Designing an antibody Fv against the copper chaperone PCu(A)C

The target, from the Roseisolibacter copper chaperone PCu(A)C: MYVAFALLADAANVAVDGKLNILGVFDALHAASFPAVHPRVNLVARFKGQASDVGTHRLGLQVTGPGGATLLGHEAQLNIQALPAGVTDVDIPLVQTFDLPLERPGPHTVLLLLDGRVVAQLPLAVQGTGAAPVPAFQPPPGTLLS

The starting Fv, with heavy and light chains each numbered sequentially: VH: EVQLQQSGPELVKPGASVKMSCKASGYSFTFVEMHWVKQKPGQGLEWIGYIFPLYDETKYNEKFKGKATLTSDKSSSTAYMELSSLTSEDSAVYYCARNFPLEYWGQGTLVTVSA VL: DIVMTQSPATLSVTPGDRVSLSCRASQSVSAFLHWYRQKSHESPRLLIKYGKFAESGIPSRFSGSGSGSDFTLSINSVEPEDVGVYYCQNNDEKTITFGSGTKLEIK

Structure prediction before any mutation:
């Protein structure tokens, strides 16, 4: 079983027909100060596999910060139910929502594990808000916009 | 850097309860699973359970349901384990260890149950 | 329930020897196997995770191999500091299970 794609988003859900709705895909976060907690990060993934992959799996989420510091570690069970008649392939959309602690700016990594194997590795750039975001004008240094 | 400092040894009587602590520093305590492991003298390792402090979510080895209670205090970055209805079978060293796999371990708390 | 069988129970070696410690699961555990060393009067230390990946700071003489139900921890050239008890560990859907341990001794 493998991951067809994985990403981070501001919002996501799985529709009744199995389609993924994904809003605000990102690979960077900003925080005014550190430490901070960024609420409601959504890890969105789509798993593909075969009928032999039906059953119980272990889904792991690890987040590391600069220097390899562990920021988040949690493991949960993923159950893949028996396939409907005529269906030979596993196709599972996943949305995992979590709050993310941020201790300092720099490169972060979000790891998704399935049955002990890393199946997705998502880089996440974390920046302080001392830099200008996008606007046509910028406030003086030390001024907070949010 | 990362430290898991466990409370000191306990000498307790059968039928009593004991509550031990594991104080974490150097990482985001709230967002990382904290596991507990038992080791009887001269014996192997036995997993008790974990707590995920963000949600106060616990999972127990079936053998320890009703025996062990895991809690945490996020403001002090401290995990707790309480053992109830103590017997001589509960005499052991009890470790806290963070994350999965168990990448960092405390020094252990010796519990001695003596009549 | 998964039973983790470690062999040998005790292994007596000379410094510089190459050694292999076996861990066998009663059913397939995929990559959910980890190795720990516990020195006398110390807490366990994670050595190898997910069958083959060394933890940060672990000497290169330690390596892991195997998959499914049969796993091996290898020490390419044993040093006196490697004395201790080695445990394999599995996660299944219900619990974390440790093997019975292999005691490594110097002759």
């Amino acid at each position: 079983m493998y991951v067809a794609f994985a990403l981070l988003a501001d919002a996501a859900n799985v529709a009744v027909d199995g389609k993924l709705n994904i809003l605000g895909v990102f690979d960077a976060l900003h925080a005014a100060s550190f430490p901070a907690v960024h609420p409601r990060v959504n890890l969105v993934a789509r798993f593909k596999g075969q009928a032999s992959d039906v059953g119980t799996h272990r889904l792991g989420l690890q987040v590391t910060g600069p220097g390899g510091a562990t920021l988040l570690g949690h493991e949960a069970q993923l159950n893949i139910q028996a396939l409907p008649a005529g269906v030979t392939d596993v196709d599972i959309p996943l949305v995992q929502t979590f709050d993310l602690p941020l201790e300092r700016p720099g490169p972060h990594t979000v790891l998704l594990l399935l049955d002990g194997r890393v199946v997705a590795q998502l880089p996440l750039a974390v920046q302080g808000t001392g830099a200008a975001p996008v606007p046509a004008f910028q406030p003086p240094p030390g001024t907070l916009l949010s | 850097e990362v430290q898991l400092q466990q409370s000191g040894p306990e000498l307790v009587k059968p039928g009593a309860s004991v509550k031990m602590s594991c104080k974490a520093s150097g990482y985001s305590f709230t967002f990382v699973e904290m596991h507990w492991v038992k080791q009887k003298p001269g014996q192997g390792l036995e997993w008790i359970g974990y707590i995920f402090p963000l949600y106060d979510e616990t999972k127990y080895n079936e053998k320890f349901k009703g025996k062990a209670t895991l809690t945490s205090d996020k403001s002090s970055s401290t995990a707790y384990m309480e053992l109830s209805s103590l017997t001589s079978e509960d005499s052991a060293v009890y470790y806290c260890a963070r994350n999965f796999p168990l990448e960092y371990w405390g020094q252990g708390t010796l519990v001695t149950v003596s009549a | 329930d998964i039973v983790m069988t470690q062999s040998p129970a005790t292994l007596s070696v000379t410094p510089g020897d190459r050694v292999s410690l076996s861990c066998r699961a009663s059913q397939s555990v995929s990559a959910f196997l980890h190795w720990y060393r516990q020195k006398s009067h110390e807490s366990p230390r994670l050595l190898i995770k997910y069958g083959k990946f060394a933890e940060s700071g672990i000497p290169s003489r330690f390596s892991g191999s195997g998959s499914g139900s049969d796993f091996t921890l290898s020490i390419n050239s044993v040093e006196p500091e490697d004395v201790g008890v080695y445990y394999c560990q599995n996660n299944d859907e219900k619990t974390i299970t440790f093997g019975s341990g292999t005691k490594l001794e110097i002759k």

All structures and binding effects here are predicted by computer, not measured in a laboratory.

Round 1. We begin with heavy N99Q + F100Y. N99 hydrogen-bonds to target Q62, while F100 rests against target G60, Q62 and G73 through E75, its backbone also bonding to Q62. The pair is predicted to diminish binding sharply. No reliable pose emerges. A longer amide or an added hydroxyl may crowd this spot, but we cannot say which.

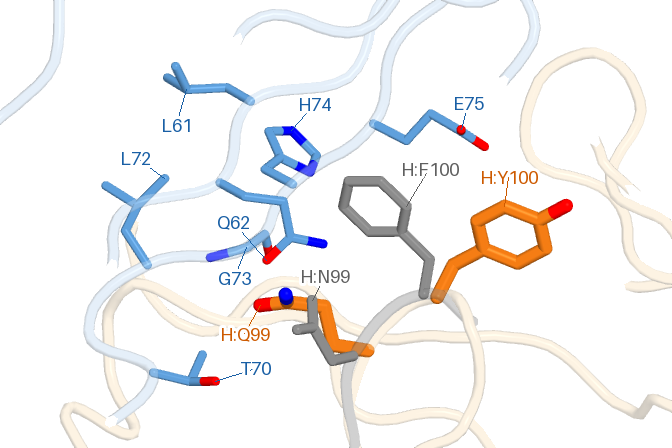
Heavy N99Q + F100Y overlaid on the earlier pose near target Q62 and G73 to E75, with old side chains gray, new ones orange and target residues blue. Each close-up shows one of several predicted models, with close polar atoms joined by dashes; the text goes by what most predictions agree on, which may be fewer bonds.

Round 2. Next comes heavy Y27M + N99D. Y27 only grazes target T70 and E103, and N99 has its bond to target Q62. Predicted binding falls steeply, again without a dependable pose. Aspartate keeps asparagine's size but adds charge and cannot donate a hydrogen bond, which could matter, though the methionine may share the blame.

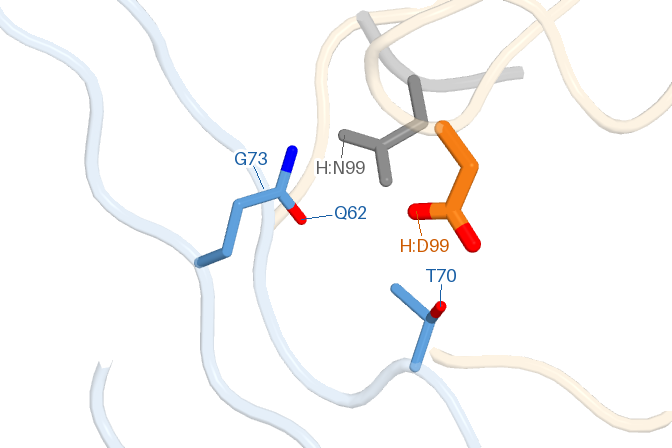
Heavy N99D overlaid on the earlier pose near target Q62, T70 and G73.

Round 3. Now take heavy Y50F + F100K. Heavy Y50 brushes target H74 and E75, and F100 spreads its ring across the neighboring strands. Together they are predicted to diminish binding. The model cannot place the variant with confidence. A flexible, charged lysine is probably a poor replacement for a flat ring, although the lost tyrosine hydroxyl may also count.

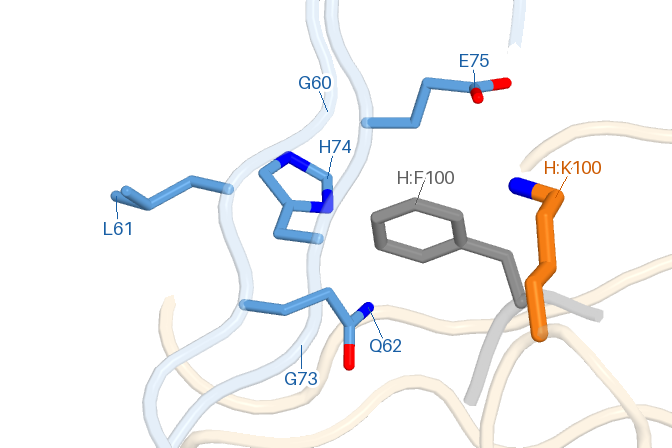
Heavy F100K near target G60, Q62 and G73 to E75.

Round 4. Light F32A removes a ring that lies against target R58, D115 and G116. This substitution is predicted to boost binding greatly, and it becomes the running best. A32 touches only G116, light S30 now reaches target R117, and heavy S28 leaves target L71. Perhaps the bulky ring kept the light chain from settling against the target's D115–G116 loop. Contact alone does not show that a residue helps.

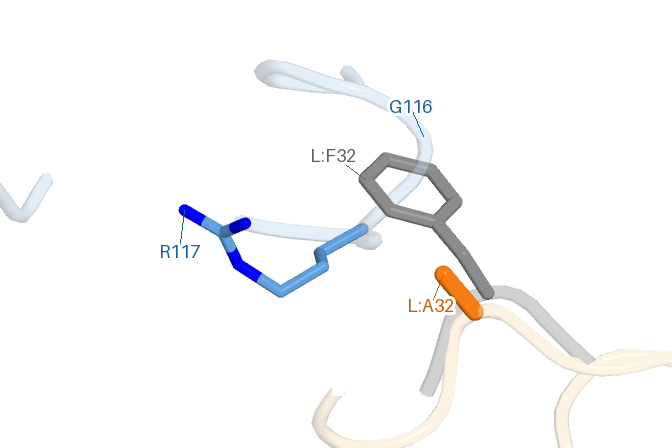
Light F32A beside target G116 and R117, with the old binder overlaid on the new pose.

Round 5. With light A32 in place, we try heavy Y27W + E57K. Y27 skims target E103, and E57 hydrogen-bonds to target H74. The prediction is a large loss of binding, with no trustworthy pose. Reversing the charge at 57 likely sacrifices the histidine bond, and tryptophan may be too large at 27, but the effects are inseparable.

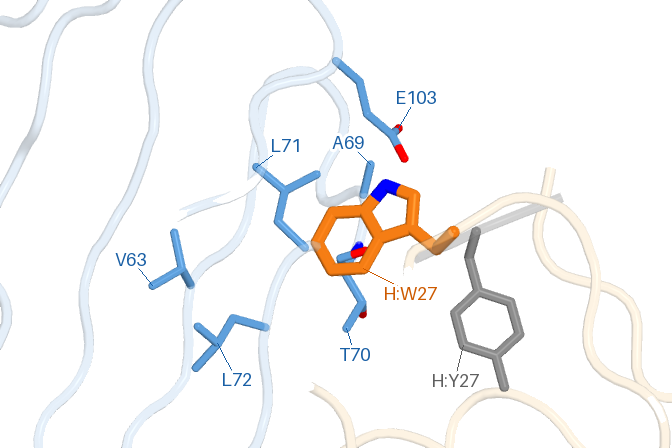
Heavy Y27W overlaid on the earlier pose near target T70, L71 and E103.

Round 6. Heavy N99G, on its own, removes the side chain that bonds to target Q62. It is predicted to diminish binding severely, and the pose becomes uncertain. Here we can assign the loss to position 99. Glycine offers no amide and may loosen the loop. Alongside the glutamine and aspartate variants, this suggests that both asparagine's length and its chemistry matter.

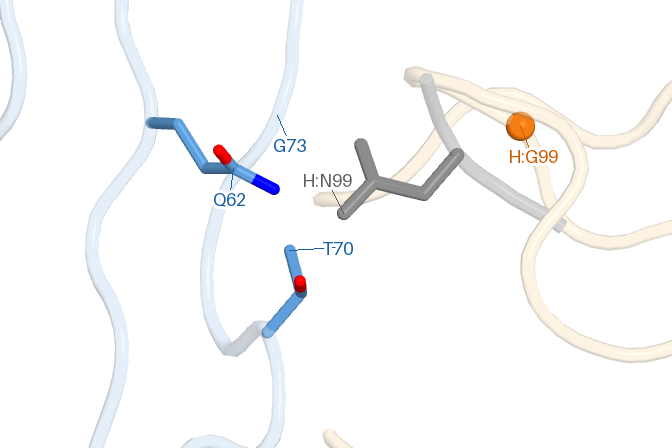
Heavy N99G near target Q62, T70 and G73.

Round 7. Heavy F100L exchanges the ring lying over target G60, Q62 and G73 through E75 for a branched side chain. Modelled binding drops heavily, and no convincing pose is found. So hydrophobicity is not enough. The target's glycines probably leave a flat patch of exposed backbone that phenylalanine covers better than leucine does.

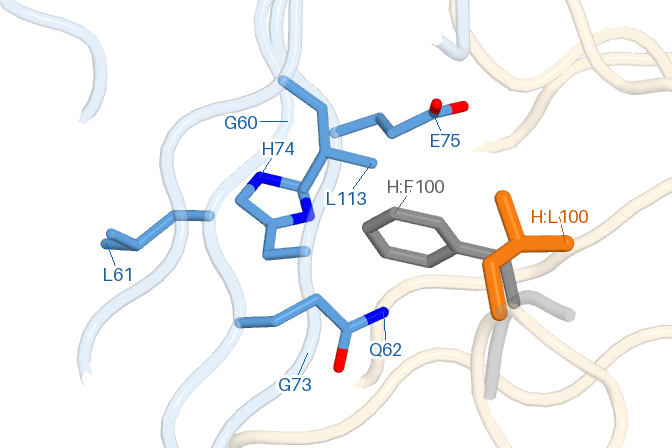
Heavy F100L overlaid on the earlier pose near target G60, Q62, G73 and L113.

Round 8. We turn to light A31N + E93S. In the running best, A31 makes no lasting contact, and E93 just brushes target T56 and R58. The pair is predicted to boost binding, so we carry both forward. N31 now leans on target R117, S93 also grazes target D115, and heavy E33 packs against target G73. The new contact may help, as may removing a negative charge near D115, but neither is tested alone.

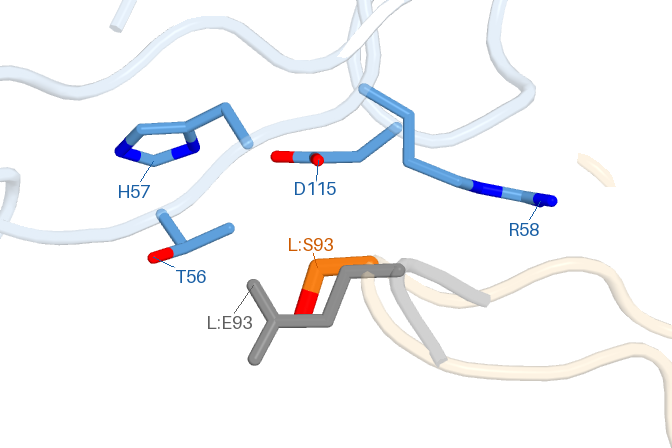
Light E93S near target T56, R58 and D115.

Round 9. Consider heavy F52Y + P101A. F52 sits against target H74, and heavy P101 barely reaches target Q62. These substitutions are predicted to diminish binding. Y52 still meets H74, and heavy F31 gains target V37, but A101 has no stable contact. Heavy F100 loses its backbone bond to Q62, and heavy E33 and E103 lose packing against target G73 and T70. Proline may have held the loop in shape, though the tyrosine could contribute too.

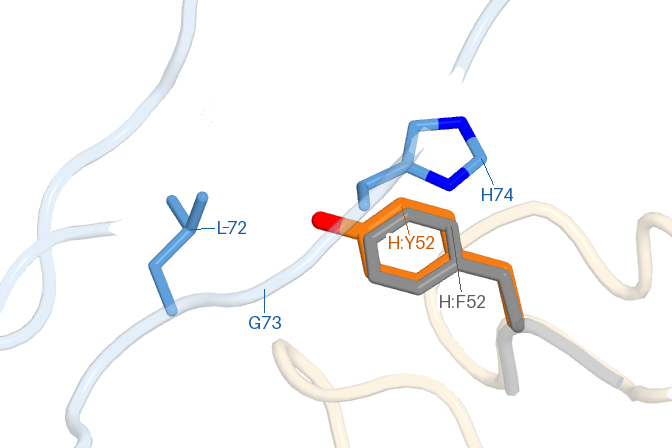
Heavy F52Y near target L72, G73 and H74.

Round 10. Here we combine heavy S28G + light Y50I. S28 touches target P101 and hydrogen-bonds to target E103, while light Y50 covers target L113 and V118. A large decline in binding is predicted, and no pose is well supported. Glycine gives up the hydroxyl, and isoleucine may not span the hydrophobic patch. Either could be responsible.

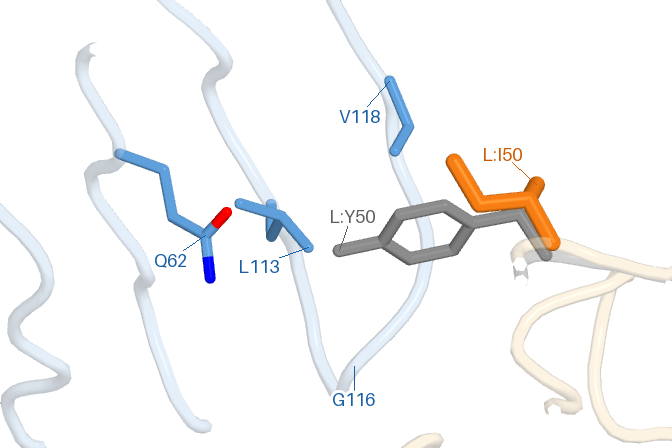
Light Y50I overlaid on the earlier pose near target L113, G116 and V118.

Round 11. Next is heavy L54R + light K94T. L54 has no persistent target contact, and K94 lightly touches target R58. The combination is predicted to boost binding and becomes the running best. R54 forms a salt bridge with target D99, T94 still grazes R58, and heavy F31 picks up target V37. Meanwhile, heavy Y50 loses a bond to the target's E75 backbone, and light N31 leaves R117. Better charge matching is a plausible reason on both chains, since we add a positive charge near aspartate and remove one near arginine.

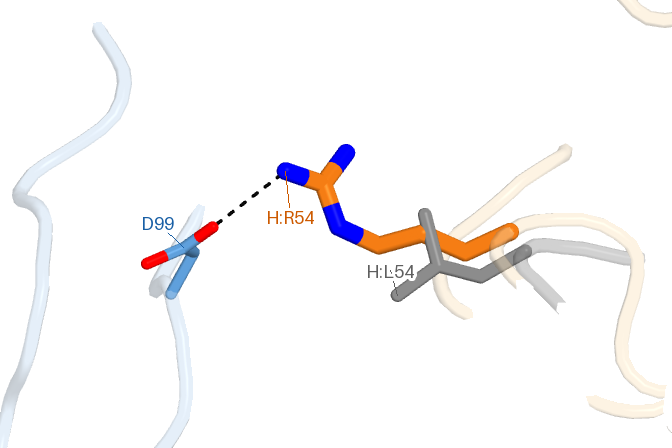
Heavy L54R beside target D99.

Round 12. On this background we test heavy F100L + light D92A. F100 now also reaches target L113, and the backbone of D92 hydrogen-bonds to target R58. Binding is predicted to diminish greatly, with no credible pose. Leucine was costly by itself earlier, so we learn little about the alanine, which could in principle keep a backbone bond.

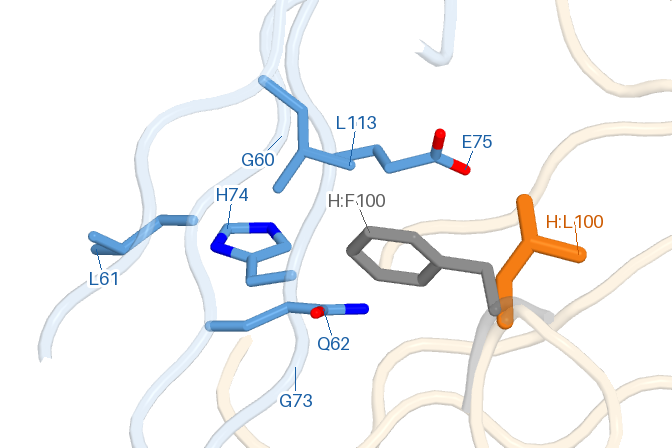
Heavy F100L overlaid on the earlier pose near target G60, Q62, H74 and L113.

Round 13. Heavy F31W + light Y50H alters two aromatic residues. F31 nestles among target V37, L72, D99 and P101 and pairs backbone to backbone with target G73. Light Y50 lies on target L113 and V118. The computed result is much weaker binding. The Fv adopts a different pose, with W31 on target G60, G73, H74 and L113, and H50 on target Y2. Tryptophan may overfill the original site, or the smaller, more polar histidine may hold its patch poorly.

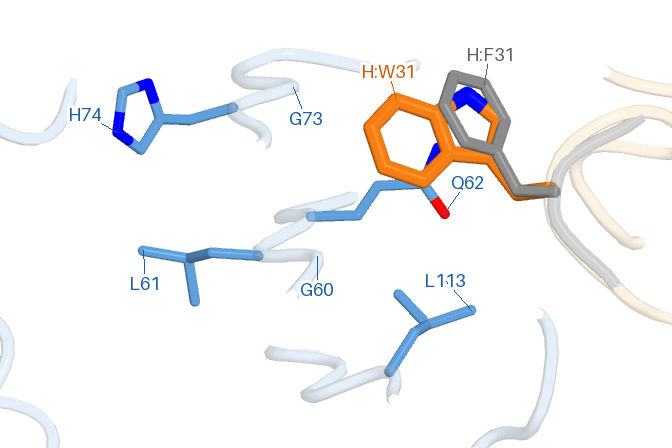
Heavy F31W near target G60, G73, H74 and L113, with the old binder overlaid on the new pose.

Round 14. Now we try heavy F100L + E103D. F100 covers its patch around target Q62 and G73, and heavy E103 packs against and hydrogen-bonds to target T70. This pair is predicted to diminish binding steeply. L100 only skims Q62 and E75, and D103 scarcely reaches T70. Heavy V32, heavy E33 and light Y50 lose packing on target T70, G73 and V118, respectively. Both replacements seem to fall short of their partners, though only leucine has been tested alone.

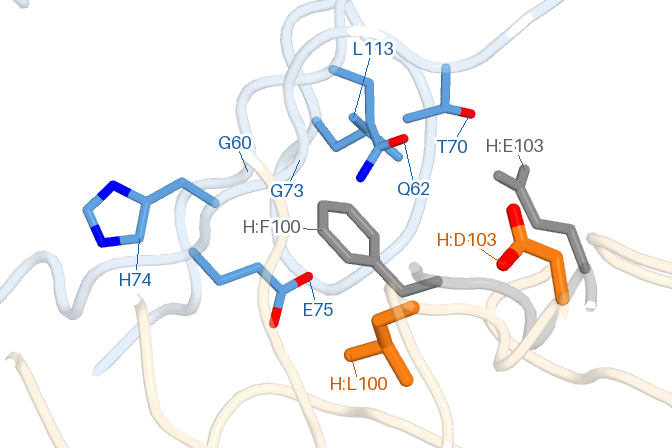
Heavy F100L + E103D near target Q62, T70, G73 and E75.

The best design overall comes from round 11 and carries heavy L54R with light A31N + F32A + E93S + K94T. It has a confidently modelled interface and is predicted to bind far better than the start.

Its sequence: VH: EVQLQQSGPELVKPGASVKMSCKASGYSFTFVEMHWVKQKPGQGLEWIGYIFPRYDETKYNEKFKGKATLTSDKSSSTAYMELSSLTSEDSAVYYCARNFPLEYWGQGTLVTVSA VL: DIVMTQSPATLSVTPGDRVSLSCRASQSVSNALHWYRQKSHESPRLLIKYGKFAESGIPSRFSGSGSGSDFTLSINSVEPEDVGVYYCQNNDSTTITFGSGTKLEIK

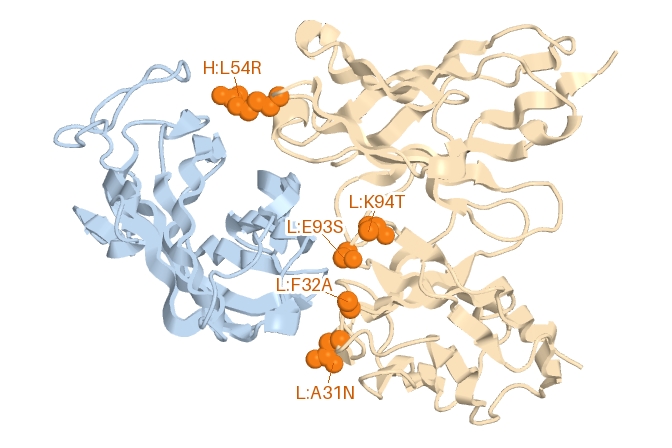
The final complex, with the target pale blue, the binder pale orange and side chains that differ from the start as orange spheres.

So what does this target want? The predictions favor asparagine at heavy 99 to bond with target Q62, and phenylalanine at heavy 100 to cover the strands around target G60 and G73. Heavy F31 and E33 hold the target's G73 backbone. Paired substitutions suggest, less firmly, keeping heavy F31 and light Y50 as the rings on their hydrophobic patches, proline at heavy 101, and heavy S28, E57 and E103 as hydrogen-bond partners for target E103, H74 and T70.

At the edges, the predictions favor a small residue at light 32. They also favor, in pairs, arginine at heavy 54 facing target D99 with threonine at light 94, and neutral polar residues at light 31 and 93. They argue against bulk at light 32, and against replacing heavy N99 or F100, even with a close chemical relative.